Interviewer: The target is chromosomal protein MC1a from Methanothrix soehngenii: AETRNFALRDKKGNEIGVFTGKQPRQAALKAANRGHKDIRLRERGTKKVHIFAGERVKVKKPKGAPAWMPNEIWKPKVKKIGVEKLDEI

The starting design is a 70-residue minibinder: SDEEEDEIEEEVTDILDERFDELFKEVVKKAAKLDGPPDPDTIADLMVEVEEEEGDIIFKELKKERKKKS

The predicted pose of the binder on its target:
């Protein structure tokens, strides 16, 4: 599958970054990993905006992980909220 | 269709969450190639990379299975 480009939008509709993925969720995870919680991603070349709730949660490292790994790690998470279309009359 | 792909991605997400400990072994392998101990932000970046790589494989497999059933 082809890698797609998604423009991250703020609440005013300004496009403030670009994240990639073969699916919108993959781009959303990258945005969540940058600290974004209200994730609105427009697939470049389309009017479709994919909306996710994002967070980074701190979890304990899995059992058996080496001692040189930090005891707590960040796990980014997203949940699909919906899809909106821009410029629909 | 977009609806079909969203459904497949939800299944992929569930599978990846179930396999977190297993996927973390790949994160460890990638981190071991770096100079010095990784900080938590680096580990999170590697985790996203591993999830993307494994998620692509699972997505393709699930999509192929849905074609066989239709």
């Amino acid at each position: 599958a082809e890698t797609r480009n998604f423009a991250l939008r703020d609440k005013k509709g300004n496009e403030i970054g670009v994240f990639t993925g073969k699916q919108p969720r993959q781009a959303a995870l990258k945005a969540a990993n940058r600290g974004h919680k209200d994730i609105r991603l427009r697939e470049r070349g389309t009017k479709k905006v994919h909306i996710f709730a994002g967070e980074r949660v701190k979890v304990k490292k899995p059992k058996g992980a080496p001692a040189w790994m930090p005891n707590e790690i960040w796990k980014p998470k997203v949940k699909k909220i919906g899809v909106e279309k821009l410029d629909e009359i | 269709s977009d609806e079909e792909e969203d459904e497949i991605e939800e299944e992929v997400t569930d599978i990846l969450d179930e396999r977190f400990d297993e996927l973390f072994k790949e994160v460890v392998k990638k981190a071991a190639k770096l100079d010095g101990p990784p900080d938590p932000d680096t580990i999170a970046d590697l985790m996203v990379e591993v999830e993307e790589e494994e998620g692509d494989i699972i997505f393709k497999e699930l999509k192929k299975e849905r074609k066989k059933k239709s």

What does the site look like?

Designer: The binder's two helices lie across a largely basic surface that includes target Lys22, Arg25, Lys30, Lys48, Lys75 and Lys80. Beside it is a hydrophobic patch formed by target Pro62, Ala65, Pro66, Trp68, Met69 and Ile73. Every structure and outcome here is a computed prediction, with nothing measured in a lab.

Interviewer: The first round makes D2E and E9M in binder helix 1. What happens?

Designer: The ranking hardly moves, so the starting design remains the current lead. Binder Glu2 keeps the salt bridge to target Lys48 and adds a hydrogen bond to target His50. Binder Met9 rests against target Gln23 and Arg25 as glutamate does, suggesting that an uncharged chain can supply that packing.

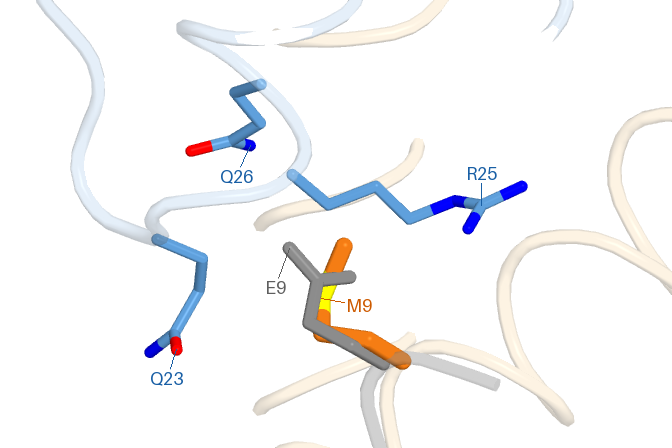
E9M beside target Gln23, Arg25 and Gln26, with the old side chain gray, the new one orange and target residues blue. Here and below, any dashes link polar atoms that lie close in one sampled model; the discussion ignores those that don't recur across predictions.

Interviewer: What about E9L, with I43L in helix 2?

Designer: That ranks far lower and is dropped. Binder Leu9 loses target Gln23 and Arg25, while binder Leu43 keeps target Met69 but leaves Pro70 and Ile73. The whole binder shifts, and neither substitution can be blamed alone.

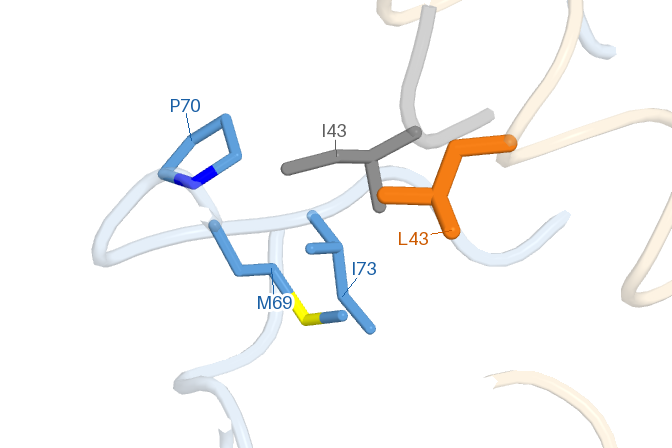
I43L with target Met69, Pro70 and Ile73.

Interviewer: And D2E with V28M?

Designer: It ranks lower, so the lead stays. Binder Glu2 still pairs with target Lys48. Binder Val28, late in helix 1, touches target Pro66, Trp68 and Met69, whereas methionine reaches only Pro66. The longer chain may fit this patch poorly, though the round doesn't isolate it.

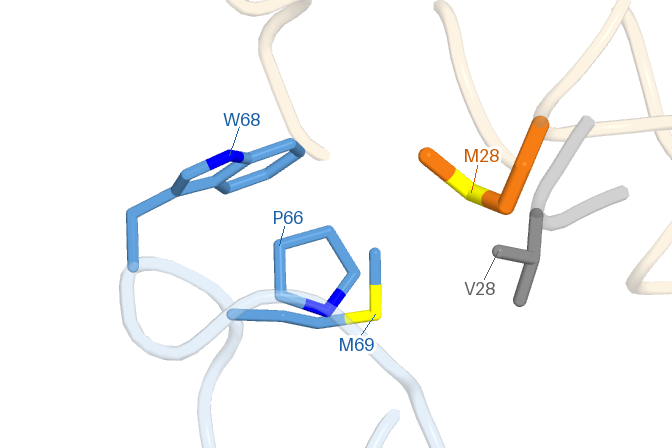
V28M with target Pro66, Trp68 and Met69.

Interviewer: How do A32E and E51D fare?

Designer: They rank higher, and both enter the current lead. In helix 2, binder Glu51 only grazes target Leu29 and Lys75, but aspartate packs against Leu29 and forms a salt bridge with target Arg25. The shorter chain plausibly places its charge better. Binder Glu32 has less contact with target Trp68 than alanine does, but the credit belongs to the pair.

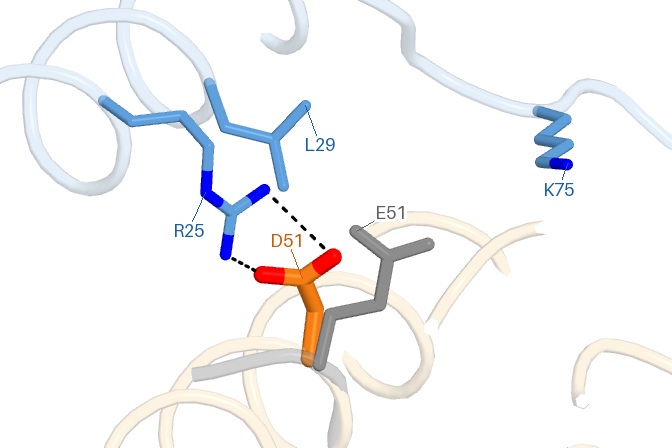
E51D with target Arg25, Leu29 and Lys75.

Interviewer: Next come F20W and V28I, both in helix 1.

Designer: This pair ranks lower and is set aside. Binder Trp20 keeps phenylalanine's contacts with target Pro62 and Lys75 but loses Val59. Binder Ile28 adds target Ala65 to Pro66, while binder Asp21 leaves target Pro62. With packing both gained and lost, the cause is unclear.

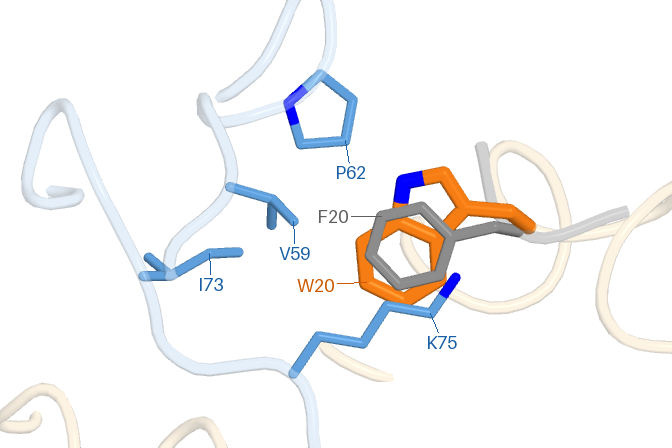
F20W with target Val59, Pro62, Ile73 and Lys75.

Interviewer: What if V28I comes with D41E and D56S?

Designer: The design ranks slightly higher, and all three carry forward. Binder Ile28 again spans target Ala65 and Pro66. In helix 2, binder Glu41 gives up the salt bridge to target Arg56, and binder Ser56 loses target Lys22 but still hydrogen-bonds to Gln26. Those salt bridges appear dispensable in this combination.

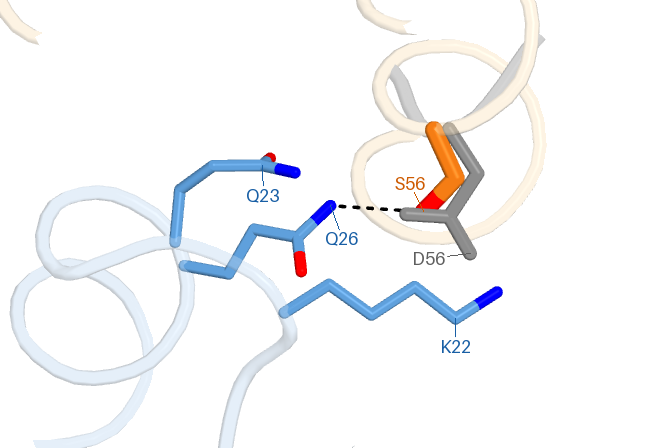
D56S with target Lys22, Gln23 and Gln26.

Interviewer: What do E10N and M47I do?

Designer: They lower the ranking, so neither stays. Binder position 10, previously without a stable partner, now reaches target Lys79 and the Lys80 backbone. But binder Met47 lies against target Ile73 and Lys75, and isoleucine only brushes that region. Perhaps the shorter, branched chain lacks the reach.

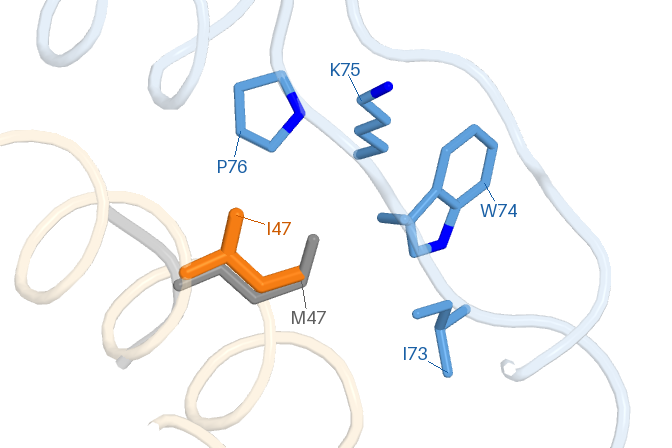
M47I with target Ile73, Trp74, Lys75 and Pro76.

Interviewer: And E9D, T13E and D21Y along helix 1?

Designer: They rank level with the current lead, which stays. Binder Asp9 still touches target Gln23 and Arg25 but loses a hydrogen bond to the Arg25 backbone. Binder Glu13 meets that arginine more fully than threonine does, possibly compensating. Binder Tyr21 simply preserves the contact with target Pro62.

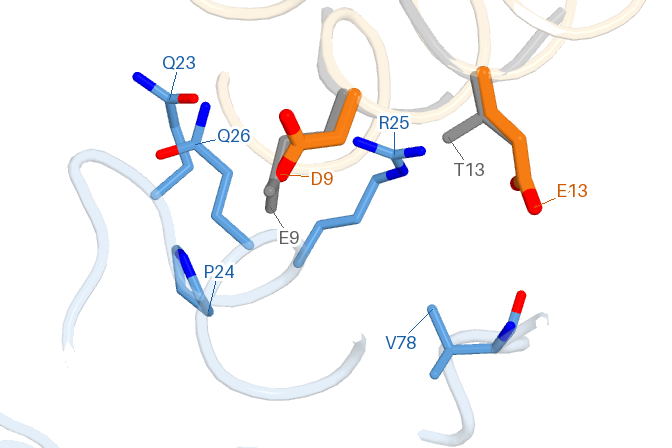
E9D and T13E with target Gln23, Pro24, Arg25, Gln26 and Val78.

Interviewer: How about F20W with F24M?

Designer: This ranks slightly higher and becomes the current lead. Binder Trp20 keeps only target Lys75, and binder Met24 retains target Pro62 and Met69 but not Ile73. Further along, binder Ile28 gains target Met69 and binder Glu32 settles against target Trp68. Flexible methionine may accommodate the larger ring one turn away, which could explain why F20W fares differently here.

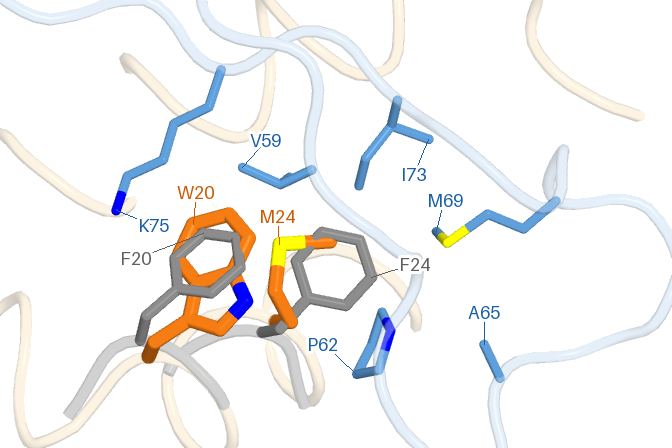
F24M and F20W with target Val59, Pro62, Ala65, Met69, Ile73 and Lys75.

Interviewer: E10N and M47I now appear with K63A. What follows?

Designer: The rank is about the same, and the lead is unchanged. Binder Ile47 again only skims target Ile73, where methionine packs, and binder positions 10 and 63 have no lasting contact before or after. Both the lead and K63A differ from the earlier attempt, so the milder outcome has no clear cause.

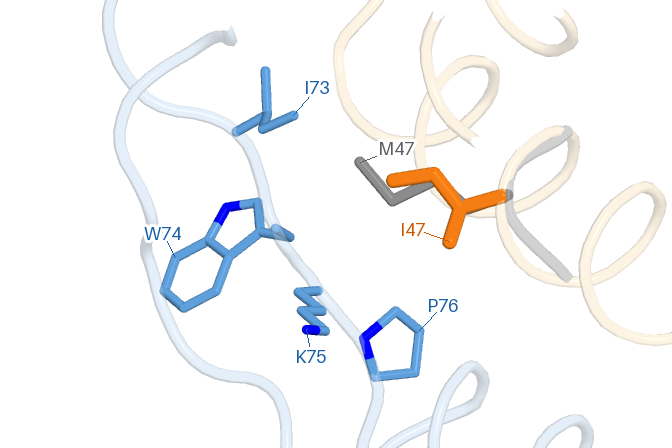
M47I beside target Ile73, Trp74, Lys75 and Pro76.

Interviewer: What of E9Q, A44N and M47N?

Designer: They rank far lower and are discarded. Binder Gln9 hydrogen-bonds to target Gln23 but loses Arg25. Binder Asn44 moves against target Asn33, while binder Asn47 leaves target Ile73, a nonpolar partner that probably suits an amide poorly. Salt bridges from binder Asp2 and Glu5 to target Lys48 and Arg4 also disappear.

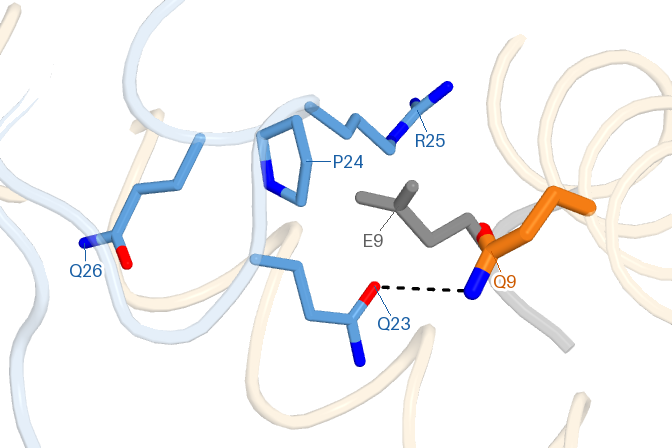
E9Q with target Gln23, Pro24, Arg25 and Gln26.

Interviewer: And D6S with E10N, early in helix 1?

Designer: It is roughly a tie, so the lead holds. Binder Asp6's salt bridge to target Lys80 gives way to a hydrogen bond and packing from serine, and binder Asn10 bonds to that lysine's backbone. Binder Glu9 takes over the salt bridge, which may even things out.

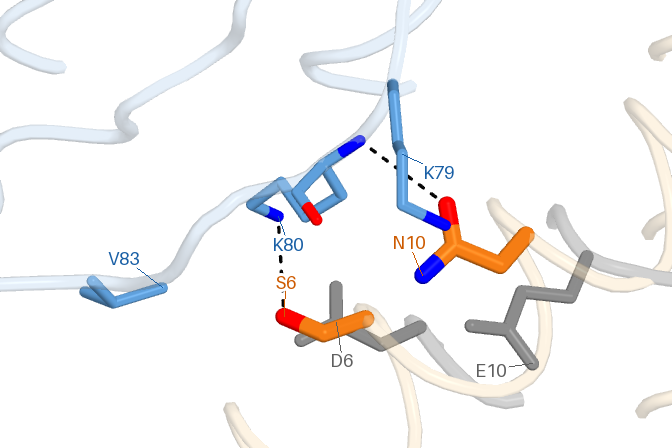
D6S and E10N with target Lys79, Lys80 and Val83.

Interviewer: Where do A31G, S56D and F59Y land?

Designer: About level, and none is kept. Without alanine's methyl group, binder Gly31 scarcely reaches target Trp68. Binder Asp56 restores the salt bridge to target Lys22, and binder Tyr59 sits against target Gln23 as phenylalanine does. The gain and loss may cancel, or both may be small.

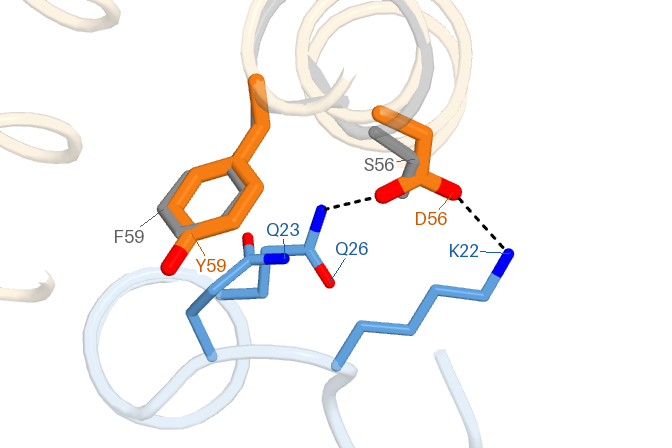
S56D and F59Y with target Lys22, Gln23 and Gln26.

Interviewer: What about F59Y with D14E?

Designer: The ranking shows no real change, and the lead stays. Binder position 14 has no consistent partner with either acid. Binder Tyr59 again meets target Gln23, so its added hydroxyl seems to offer little.

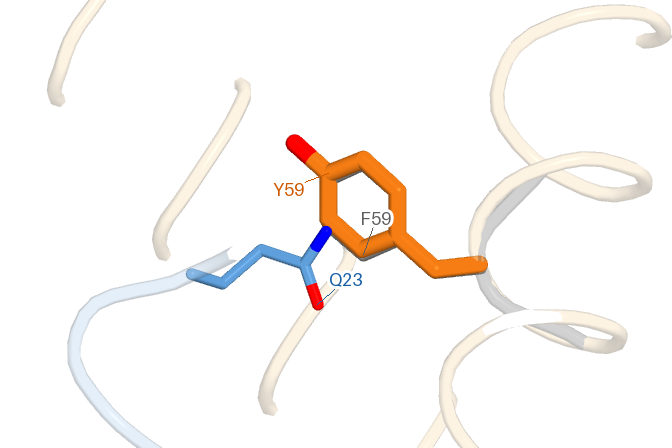
F59Y with target Gln23.

Interviewer: How does the round with E32V and D51Q go?

Designer: It ranks far lower, and both are rejected. Binder Gln51 loses the salt bridge to target Arg25 and most of its contact with Leu29, while binder Val32 loosens from target Trp68. A neutral amide cannot replace a charge pair, which is a plausible cause, although these positions again change together.

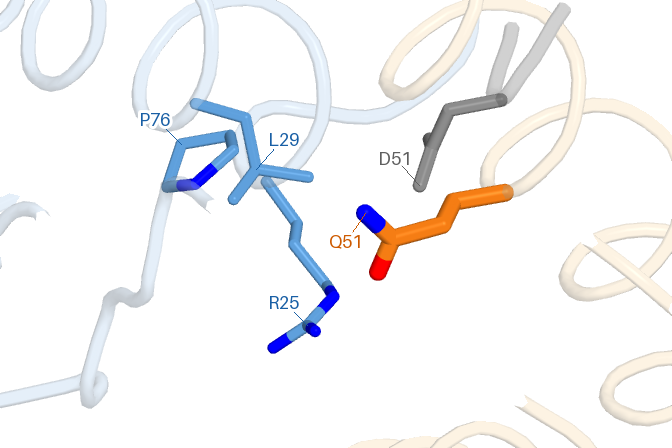
D51Q with target Arg25, Leu29 and Pro76.

Interviewer: And I43T with A44T, early in helix 2?

Designer: That design ranks far lower and goes no further. In the lead, binder Ile43 rests on target Trp68, and binder Ala44 lightly touches target Asn33 and Trp74. The variant cannot be placed reliably on the target, so its contacts are unknown. Added polarity, or crowding at position 44, is only a guess.

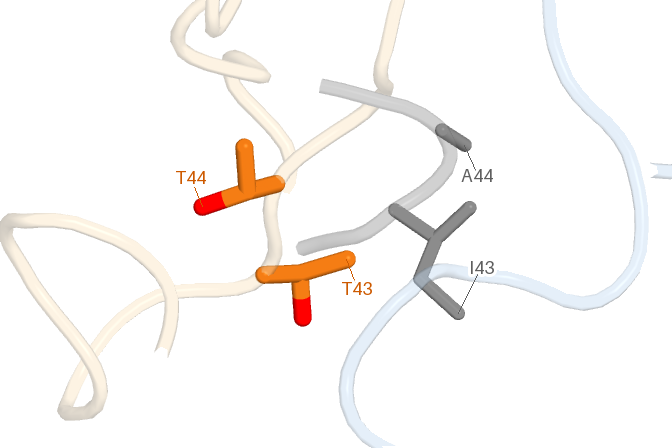
I43T and A44T, with the old binder laid onto the new pose and no target residue near enough to draw.

Interviewer: What happens with E9Y, T13Q and W20N?

Designer: The trio ranks far lower, leaving the lead in place. Binder Tyr9 still packs against target Gln23 and Arg25 but loses the backbone hydrogen bond. Binder Gln13 bonds to the backbone of target Val78 instead of to Arg25. Binder Asn20 replaces ring packing against target Lys75 with a hydrogen bond. Any of these could contribute.

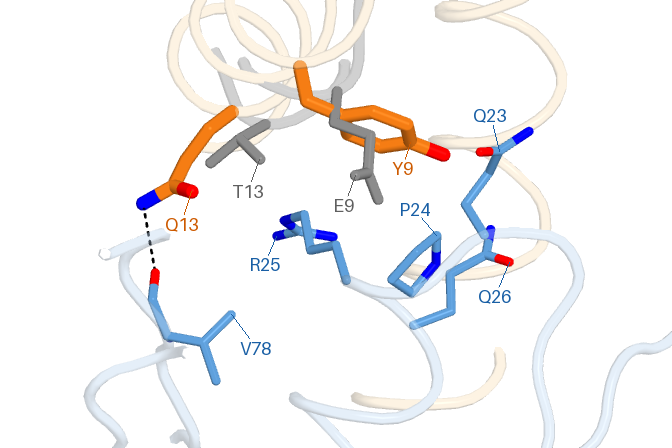
E9Y and T13Q with target Gln23, Pro24, Arg25, Gln26 and Val78.

Interviewer: And E9Q, I43L and S56D?

Designer: They rank about equal to the lead and aren't adopted. Binder Gln9 keeps target Gln23 but loses Arg25, binder Leu43 adds target Met69 and Ile73 to Trp68, and binder Asp56 regains target Lys22. E9Q and I43L each appear in an earlier large fall, so their effects seem to depend on the surrounding sequence.

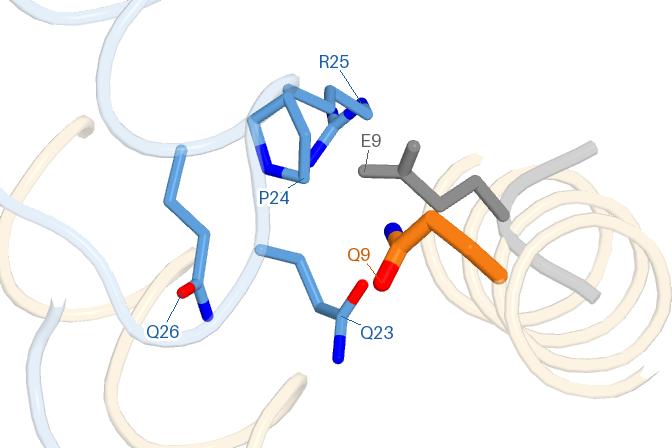
E9Q beside target Gln23, Pro24, Arg25 and Gln26.

Interviewer: Which design is best overall?

Designer: The one carrying F20W, F24M, V28I, A32E, D41E, E51D and D56S. It ranks far higher than the start, and its interface is predicted with confidence: SDEEEDEIEEEVTDILDERWDELMKEVIKKAEKLDGPPDPETIADLMVEVDEEEGSIIFKELKKERKKKS

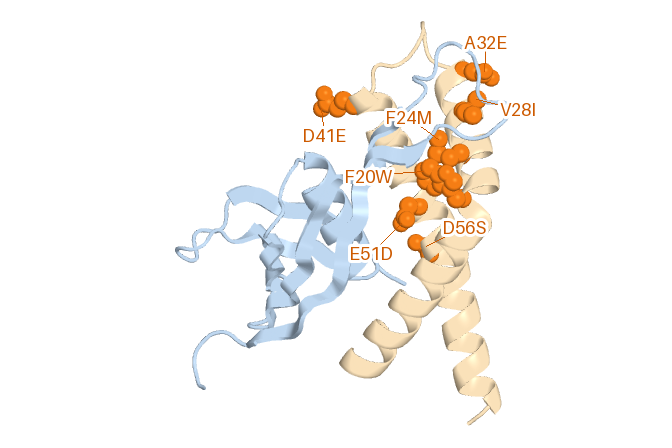
The whole final complex, with the target pale blue, the binder pale orange and side chains that differ from the start as orange spheres.

Interviewer: So what does this target want from a binder?

Designer: The predictions favor acids facing its basic surface. Binder Asp2, Glu5, Asp6, Asp17 and Glu52 pair with target Lys48, Arg4, Lys80, Lys75 and Lys30, respectively. Target Arg25 is surrounded by binder Glu9, Thr13 and Asp51. The clearest preference is for binder Asp51 together with Glu32, since the ranking rises when they arrive and falls sharply when they go.

They also favor nonpolar packing. Binder Trp20 lies along target Lys75, binder Met24 and Ile28 cover the patch from target Pro62 to Met69, and binder Met47 reaches target Ile73. Binder Ala31, Glu32, Pro37, Pro38 and Ile43 gather around target Trp68. There is more freedom at binder position 56, which takes serine or aspartate, and at 59, which takes phenylalanine or tyrosine.

The predictions disfavor combinations that put small polar side chains at binder positions 20, 43, 44 or 47, remove the charge at 51, or place leucine or tyrosine at 9. Each warning comes from substitutions made together, so it applies most firmly to those combinations.